# Editing a nanobody interface on a limonene-1,2-epoxide hydrolase domain protein

## The starting design

The target was a limonene-1,2-epoxide hydrolase domain-containing protein from Actinomycetota, and the binder was a nanobody of 121 residues. Both the structures and the effects on binding described here were computed, and none has been tested by experiment. Residues are numbered sequentially along each chain, not by an antibody scheme.

Target sequence: MDEQLVAENAAVVRRVCEAWAVMDRDEFHRLFDPDVDYRNIPIEGDRHLGPDAVHDILYRFAQAWDVTLRVDHLVADERSVLTERTERFVHRAGQRDSFELPVMGAFELQDGRITRWRDYFERSHLRLR

Starting design: QVQLQESGGGLVQAGGSLRLSCAASRSIDDFDEVNWYRQPPGMQRELVATILFFGLTDYADSVKGRFTISRDRARNTVYLQMNSLKPEDTGVYYCNAERYDLPLKKLYSYWGQGTQVTVSS

Here is the predicted structure of the unmutated complex.
Amino acid sequence: MDEQLVAENAAVVRRVCEAWAVMDRDEFHRLFDPDVDYRNIPIEGDRHLGPDAVHDILYRFAQAWDVTLRVDHLVADERSVLTERTERFVHRAGQRDSFELPVMGAFELQDGRITRWRDYFERSHLRLR
Amino acid sequence: QVQLQESGGGLVQAGGSLRLSCAASRSIDDFDEVNWYRQPPGMQRELVATILFFGLTDYADSVKGRFTISRDRARNTVYLQMNSLKPEDTGVYYCNAERYDLPLKKLYSYWGQGTQVTVSS
């Protein structure tokens, strides 16, 4: 096992999870493969292809909510990173209670770029209001 | 300008079911959330169900397990499936859609005219 490659894969995914909101489009193109395939699995038909689409949907999710991600656990190998995250949502207009969403993420990488991203979470959340 | 049109209300006996529809005049993907509220006779309007842009849902405790909010993006329509209806569910049901404009820090809120649901015992 190439320990440096594993560490580099983990660093890419942690950067995206923890700092996406300060990454510009050029950085999205550096960290994501041109053909990256991002899906939120609980959401029927959800699919975002390419670094621009990934950028756009992350910013769209954060339009009404201030969203911060904490990586609680991360395991990696030479091709994959798995994360357990806590995502905190604070309503910008102040009309909904804040909530936390546990999320499991699975990432595949090649040449230091994310090629596939799948997020898993419970869709029905009783504490939004 | 956004228009929301509710339909599917009516009179039903306790234990029955109704399906409400909220047809939007523009893509429902433009909204951050779509909500169903209800106003029981002589009471204030209350939130019943919510579906967020990315598909998270939430329900009032009084309807959880009996009501299901869903959407059909191709038809720009949000639904409320109401099962096991009780007389307490009687009221005018309103569709509400909201969009937050982050650059302007302004919330836009749009309402339909409502559809009457009456549950007889």

In the modelled complex, all three CDRs of the nanobody met the target. CDR1 faced target arginines: binder D32 formed a salt bridge with R60, E33 formed one with R96, and the backbones of D29 and F31 hydrogen-bonded to R60. CDR2 supplied most of the nonpolar surface. Its F53 lay against target I57, R60 and F61, its F54 against F61 and F89, and its L56 against F99, L101, F121 and R123. Binder D58 sat by the target's C-terminal loop, at L126 and L128. In CDR3, Y100 covered target A64, R92 and A93, while L102 touched R92 and L107 met A93 and Q95.

Each candidate below carried one or two edits and was compared with the parent sequence, meaning the best design up to that point.

## L52A and D58M

The first candidate combined two CDR2 edits, L52A and D58M. It ranked far worse than the starting design, which remained the parent sequence. Binder L52 had packed on target L128, and alanine all but lost that contact. D58 had hydrogen-bonded to the backbone of L128; methionine packed on L128 and R129 but could not replace the hydrogen bond. The loss probably reflects missing nonpolar surface, missing polarity or both, and the pair cannot separate them.

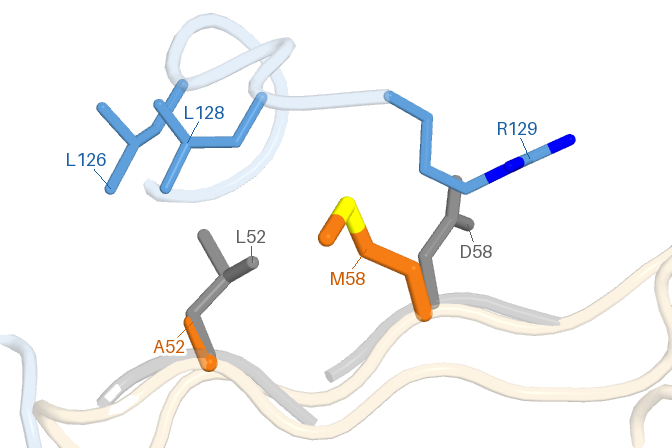
Close-up of L52A and D58M near target L126, L128 and R129, with the old side chains gray, the new ones orange and the target's residues blue; the old binder is laid onto the new pose. The close-ups each come from a single predicted structure, whose polar contacts are dashed; the description keeps to bonds found in a majority of the models.

## L56N and Y100N

The next candidate placed asparagine at two positions, L56N in CDR2 and Y100N in CDR3. A large predicted loss followed, and the parent sequence was unchanged. L56 had packed among target F99, L101, F121 and R123, and Y100 had covered A64, R92 and A93. Neither asparagine could be placed reliably in the model, so its new contacts are unknown. A small polar side chain is presumably a poor substitute for either large one, though the share of each edit is unresolved.

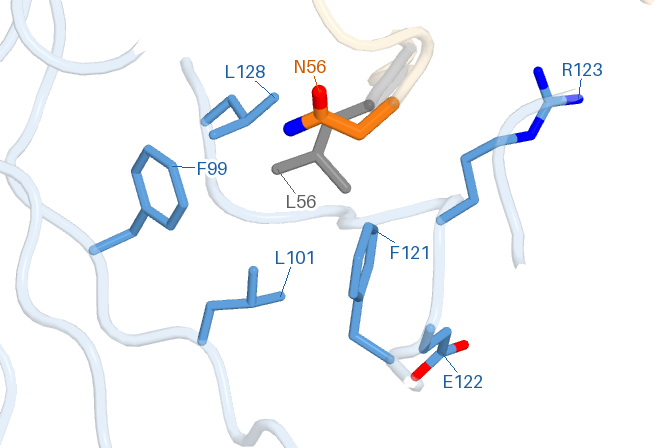
Close-up of L56N near target F99, L101, F121 and R123, with the variant laid onto the earlier design's pose.

## Y59L and L102K

This candidate joined Y59L, at the end of CDR2, with L102K in CDR3. It came out ahead in the prediction and became the new parent sequence. Binder Y59 had made only marginal contact with target S124, and L59 made no lasting contact. K102 still packed on target R92, as L102 had, but now brought a positive charge close to another. The contacts do not account for the gain, and the two edits were not tested apart.

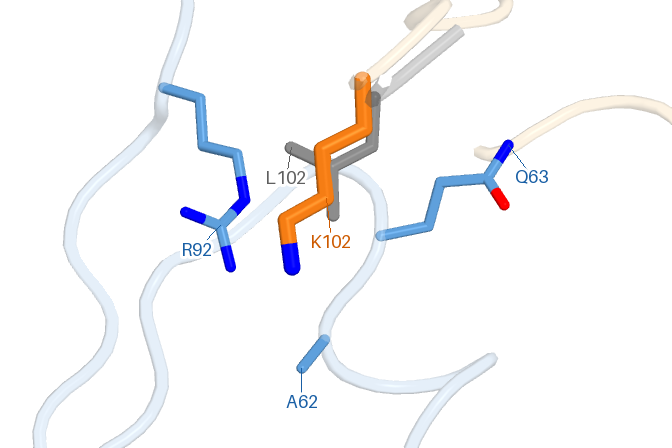
Close-up of L102K near target A62, Q63 and R92.

## E33D

A single CDR1 edit, E33D, shortened an acidic side chain. It was predicted to be neutral, and the parent sequence kept E33. Glutamate had formed a salt bridge with target R96, and aspartate formed one too. The preserved negative charge probably explains why so little changed. A backbone hydrogen bond between binder T57 and target L126 also appeared, without a visible benefit.

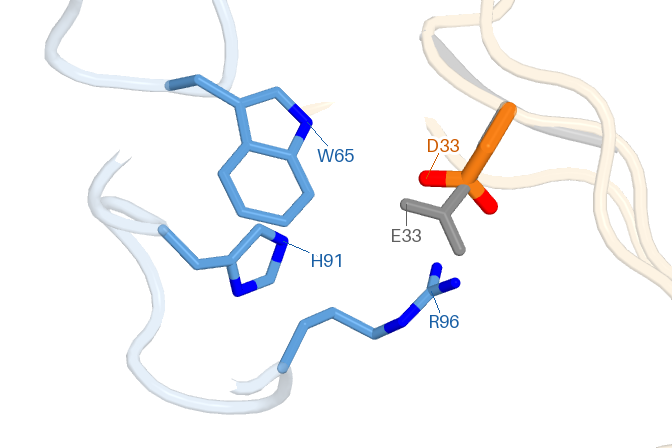
Close-up of E33D near target W65, H91 and R96.

## L56F

Here L56F exchanged leucine for a larger, aromatic residue in CDR2. The edit was predicted to be deleterious, and L56 stayed. Phenylalanine touched the same target residues as leucine had in this parent: F99, L101, F121, R123 and L126. Nearby, however, binder T57 lost its backbone hydrogen bond with R123, and D58 lost its packing on L126. The bulkier ring may have disturbed its neighbors even while keeping its own contacts.

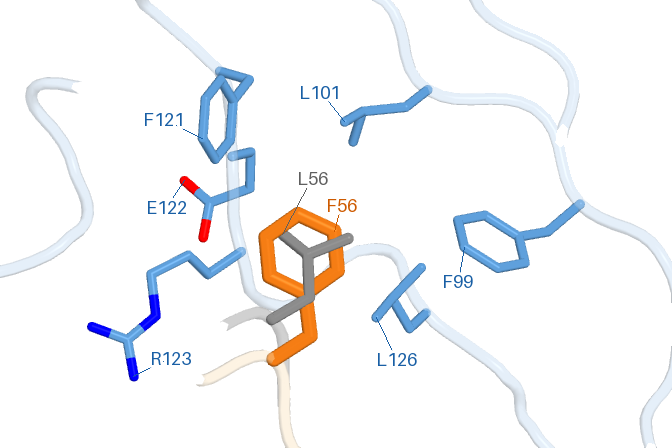
Close-up of L56F near target F99, L101, F121, R123 and L126.

## D29G and L56I

Two edits were made together, D29G in CDR1 and L56I in CDR2. The candidate ranked worse, and neither edit was carried forward. Position 29 kept its hydrogen bond to target R60, as might be expected of a bond made by the binder's backbone. Isoleucine kept most of leucine's contacts but lost F99, while binder F54 gained packing on I43. The lost contact with F99 may have contributed, but the pairing leaves the cause open.

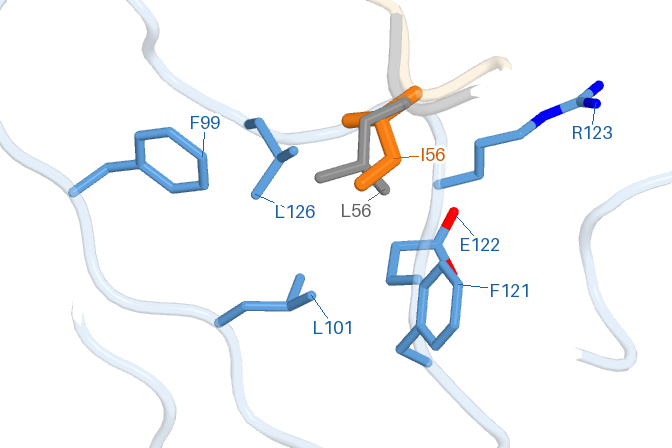
Close-up of L56I near target F99, L101, F121, R123 and L126.

## T57N

The edit T57N put a more polar side chain in CDR2. It was expected to reduce affinity, and T57 was retained. The backbone hydrogen bond with target R123 survived, and N57 itself gained no contact. Elsewhere, binder L56 no longer packed on L126, and D61 lost its salt bridge with target R127. The loss of that charge pairing is a plausible reason for the result, though a new contact between binder T50 and L126 offset some of the change.

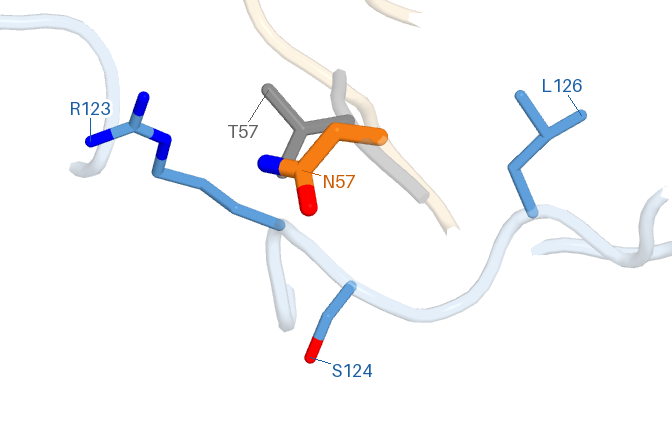
Close-up of T57N near target R123, S124 and L126.

## Y100H

In CDR3, Y100H replaced one aromatic residue with a smaller, more polar one. The prediction was a large loss, and Y100 was kept. Tyrosine had packed on target A64, R92 and A93, with its backbone hydrogen-bonded to Q63. The histidine had no reliable modelled position, so its contacts cannot be read. Since this edit stood alone, it shows that aromaticity by itself was not enough here; tyrosine's greater size may matter.

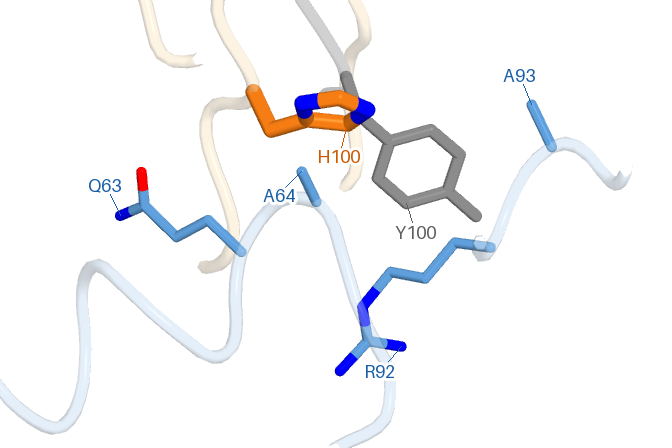
Close-up of Y100H near target Q63, A64, R92 and A93.

## D32Q and F53D

This candidate removed an acid from CDR1 with D32Q and added one to CDR2 with F53D. It fell far behind in the prediction, leaving the parent sequence in place. Q32 lost the salt bridge with target R60, while D53 formed a new one with the same arginine. D53, however, gave up phenylalanine's packing on I57 and F61. Moving the charge probably did not repay the lost nonpolar surface, but the edits were not isolated.

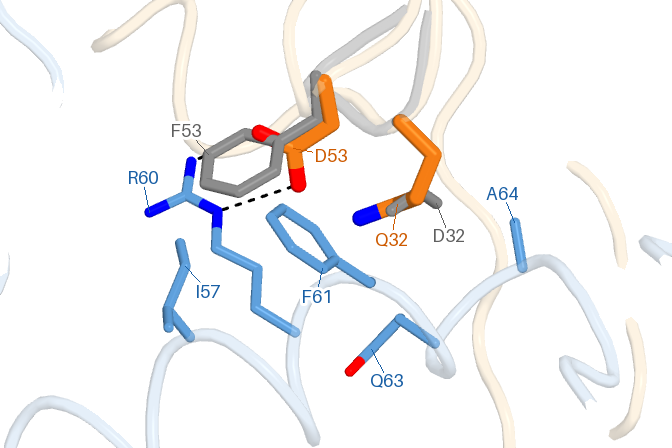
Close-up of D32Q and F53D near target I57, R60, F61, Q63 and A64.

## D32E and L59N

The pair D32E and L59N lengthened the CDR1 acid and made position 59 polar. A large loss was again predicted, and both edits were dropped. E32 kept the salt bridge with target R60 and even added a hydrogen bond to Q63, while position 59 had no steady contact before or after. Binder E98 lost its salt bridge with R96, and K102 its packing on R92. The contacts at the edited positions do not explain so large a drop.

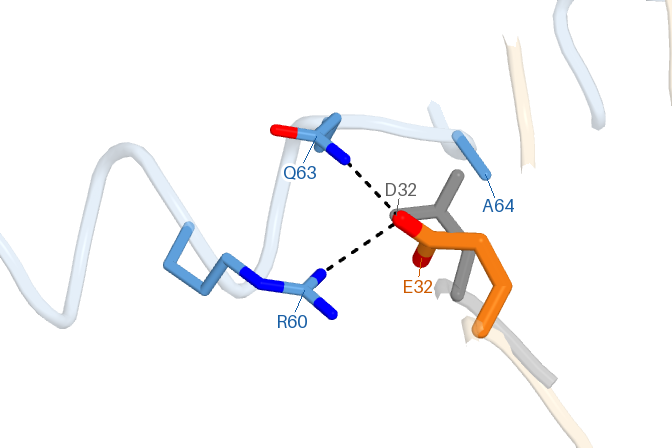
Close-up of D32E near target R60, Q63 and A64.

## G55R

With G55R, the smallest residue in CDR2 gave way to a long, positively charged one. The candidate ranked far worse, and G55 was retained. Arginine formed a salt bridge with target E87 and packed on I43, F61 and F121. In exchange, the backbone hydrogen bond from position 55 to R123 was lost, as was the salt bridge between binder D61 and target R127. The added bulk was probably too costly for the new contacts to repay.

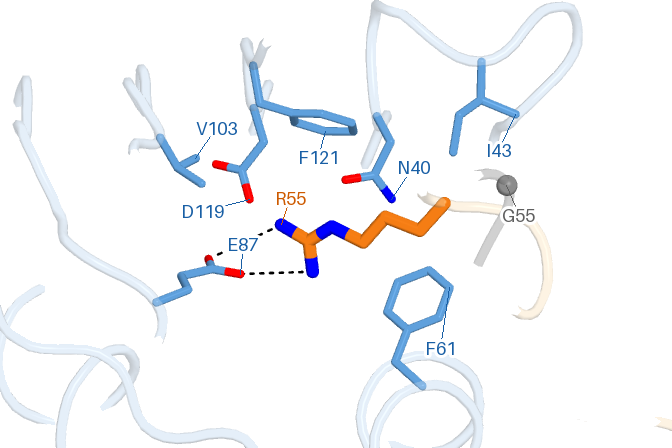
Close-up of G55R near target I43, F61, E87 and F121.

## D58S

The edit D58S replaced an acid with a small, neutral, polar residue. It was predicted to be beneficial and entered the parent sequence. D58 had hydrogen-bonded to the backbone of target L128; S58 did so with both L126 and L128, and still packed on both. The extra hydrogen bond may explain the gain. The salt bridge between binder E98 and target R96 disappeared here too, so its absence does not always accompany a poorer prediction.

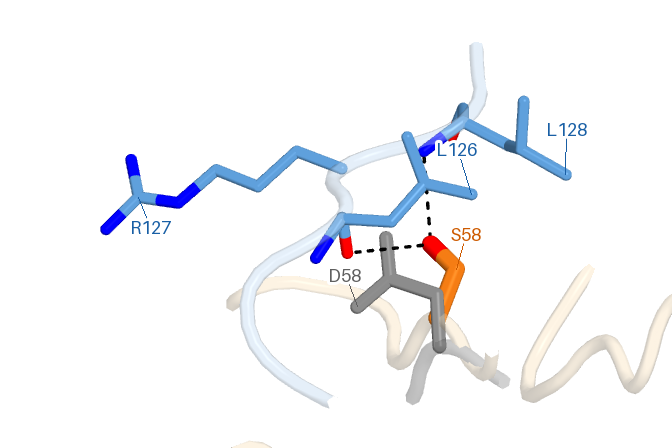
Close-up of D58S near target L126, R127 and L128.

## L56V

L56V trimmed the central CDR2 leucine while keeping it nonpolar. The edit was predicted to be strongly deleterious, and L56 remained. Valine still met target F121, R123 and L126 but no longer reached F99 or L101. The smaller side chain probably left part of this nonpolar surface uncovered.

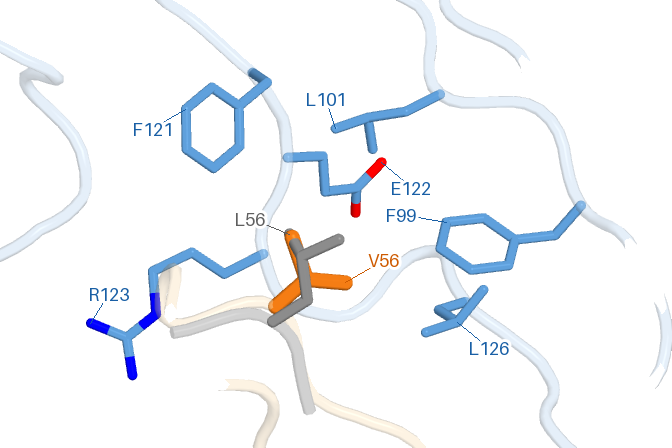
Close-up of L56V near target F99, L101, F121, R123 and L126.

## F53S and L56W

Two CDR2 edits changed size in opposite directions: F53S removed an aromatic ring, and L56W introduced a larger one. Affinity was expected to fall sharply, and the parent sequence did not change. F53 had packed on target I57, R60 and F61, and L56 on F99, L101, F121, R123 and L126. Neither new side chain had a trustworthy modelled position. The loss of nonpolar surface at 53 and excess bulk at 56 are both possible causes.

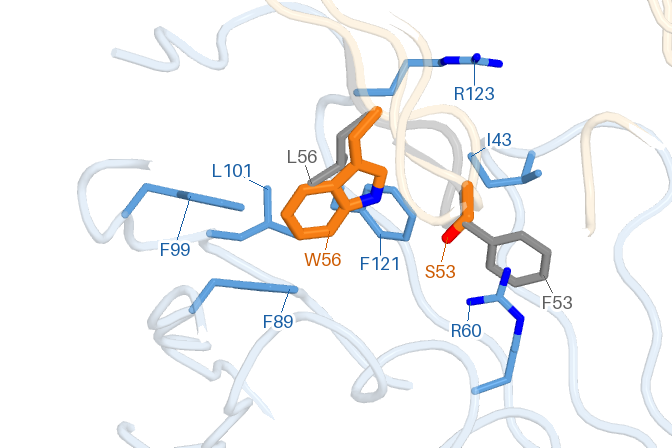
Close-up of F53S and L56W near target R60, F61's neighbor I43, F99, L101, F121 and R123, with the variant laid onto the earlier design's pose.

## F54L and T57L

This candidate placed leucine at two CDR2 positions, F54L and T57L. It ranked better and became the parent sequence. L54 still packed on target F61, as F54 had. L57 kept the backbone hydrogen bond with R123 and added packing on R123 and S124, although binder L56 lost its contact with L126. The added nonpolar contact at 57 may have helped, but the gain belongs to the pair.

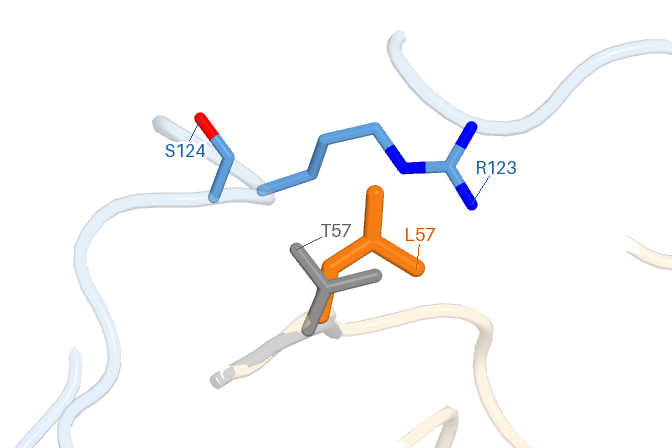
Close-up of T57L near target R123 and S124.

## K102N

The last candidate carried K102N, which removed a positive charge from CDR3. It was predicted to make little difference, and K102 was kept. Lysine had packed on target R92 despite their like charges; asparagine instead hydrogen-bonded to the backbone of Q63. Relief from the like charge and the new bond may have been balanced by the lost packing.

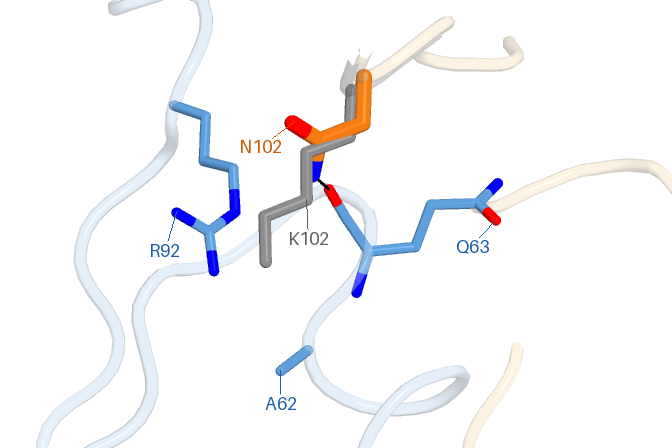
Close-up of K102N near target A62, Q63 and R92.

## The final design

The best design overall was the parent sequence that went into that last comparison. It differed from the starting design by F54L, T57L, D58S, Y59L and L102K, and was predicted to be far better, with a confidently modelled interface.

Final design: QVQLQESGGGLVQAGGSLRLSCAASRSIDDFDEVNWYRQPPGMQRELVATILFLGLLSLADSVKGRFTISRDRARNTVYLQMNSLKPEDTGVYYCNAERYDKPLKKLYSYWGQGTQVTVSS

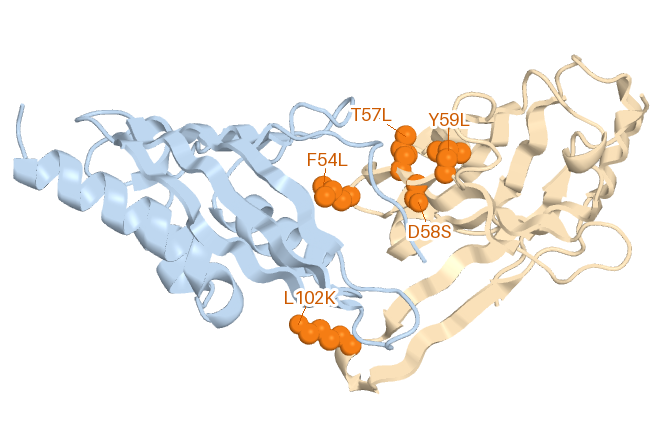
The whole final complex, with the target pale blue, the binder pale orange and the side chains that differ from the start shown as orange spheres.

## What this target wants from a binder

The predictions favored leucine at position 56, facing target F99, L101, F121 and R123. Phenylalanine and valine each ranked worse alone; isoleucine, asparagine and tryptophan did so only alongside other edits. A nonpolar side chain of leucine's size and shape is therefore the safest choice. Position 100 favored tyrosine against A64, R92 and A93, and histidine alone was a poor replacement.

Target R60 and R96 favor acidic partners. At 33, either acid served for R96. At 32, aspartate is the choice to keep, although both alternatives were tested in pairs. F53 also deserves caution: its polar replacements fared badly, but never alone.

Along the target's C-terminal loop, small, polar serine suited position 58, while leucine at 57 was promising but unproven apart from F54L. Asparagine at 57 and arginine at 55 are best avoided. Position 102 tolerated lysine or asparagine, so it offers more freedom than the CDR2 center. Across the interface, a new contact, even a salt bridge, did not guarantee a better prediction when it cost size, fit or existing contacts.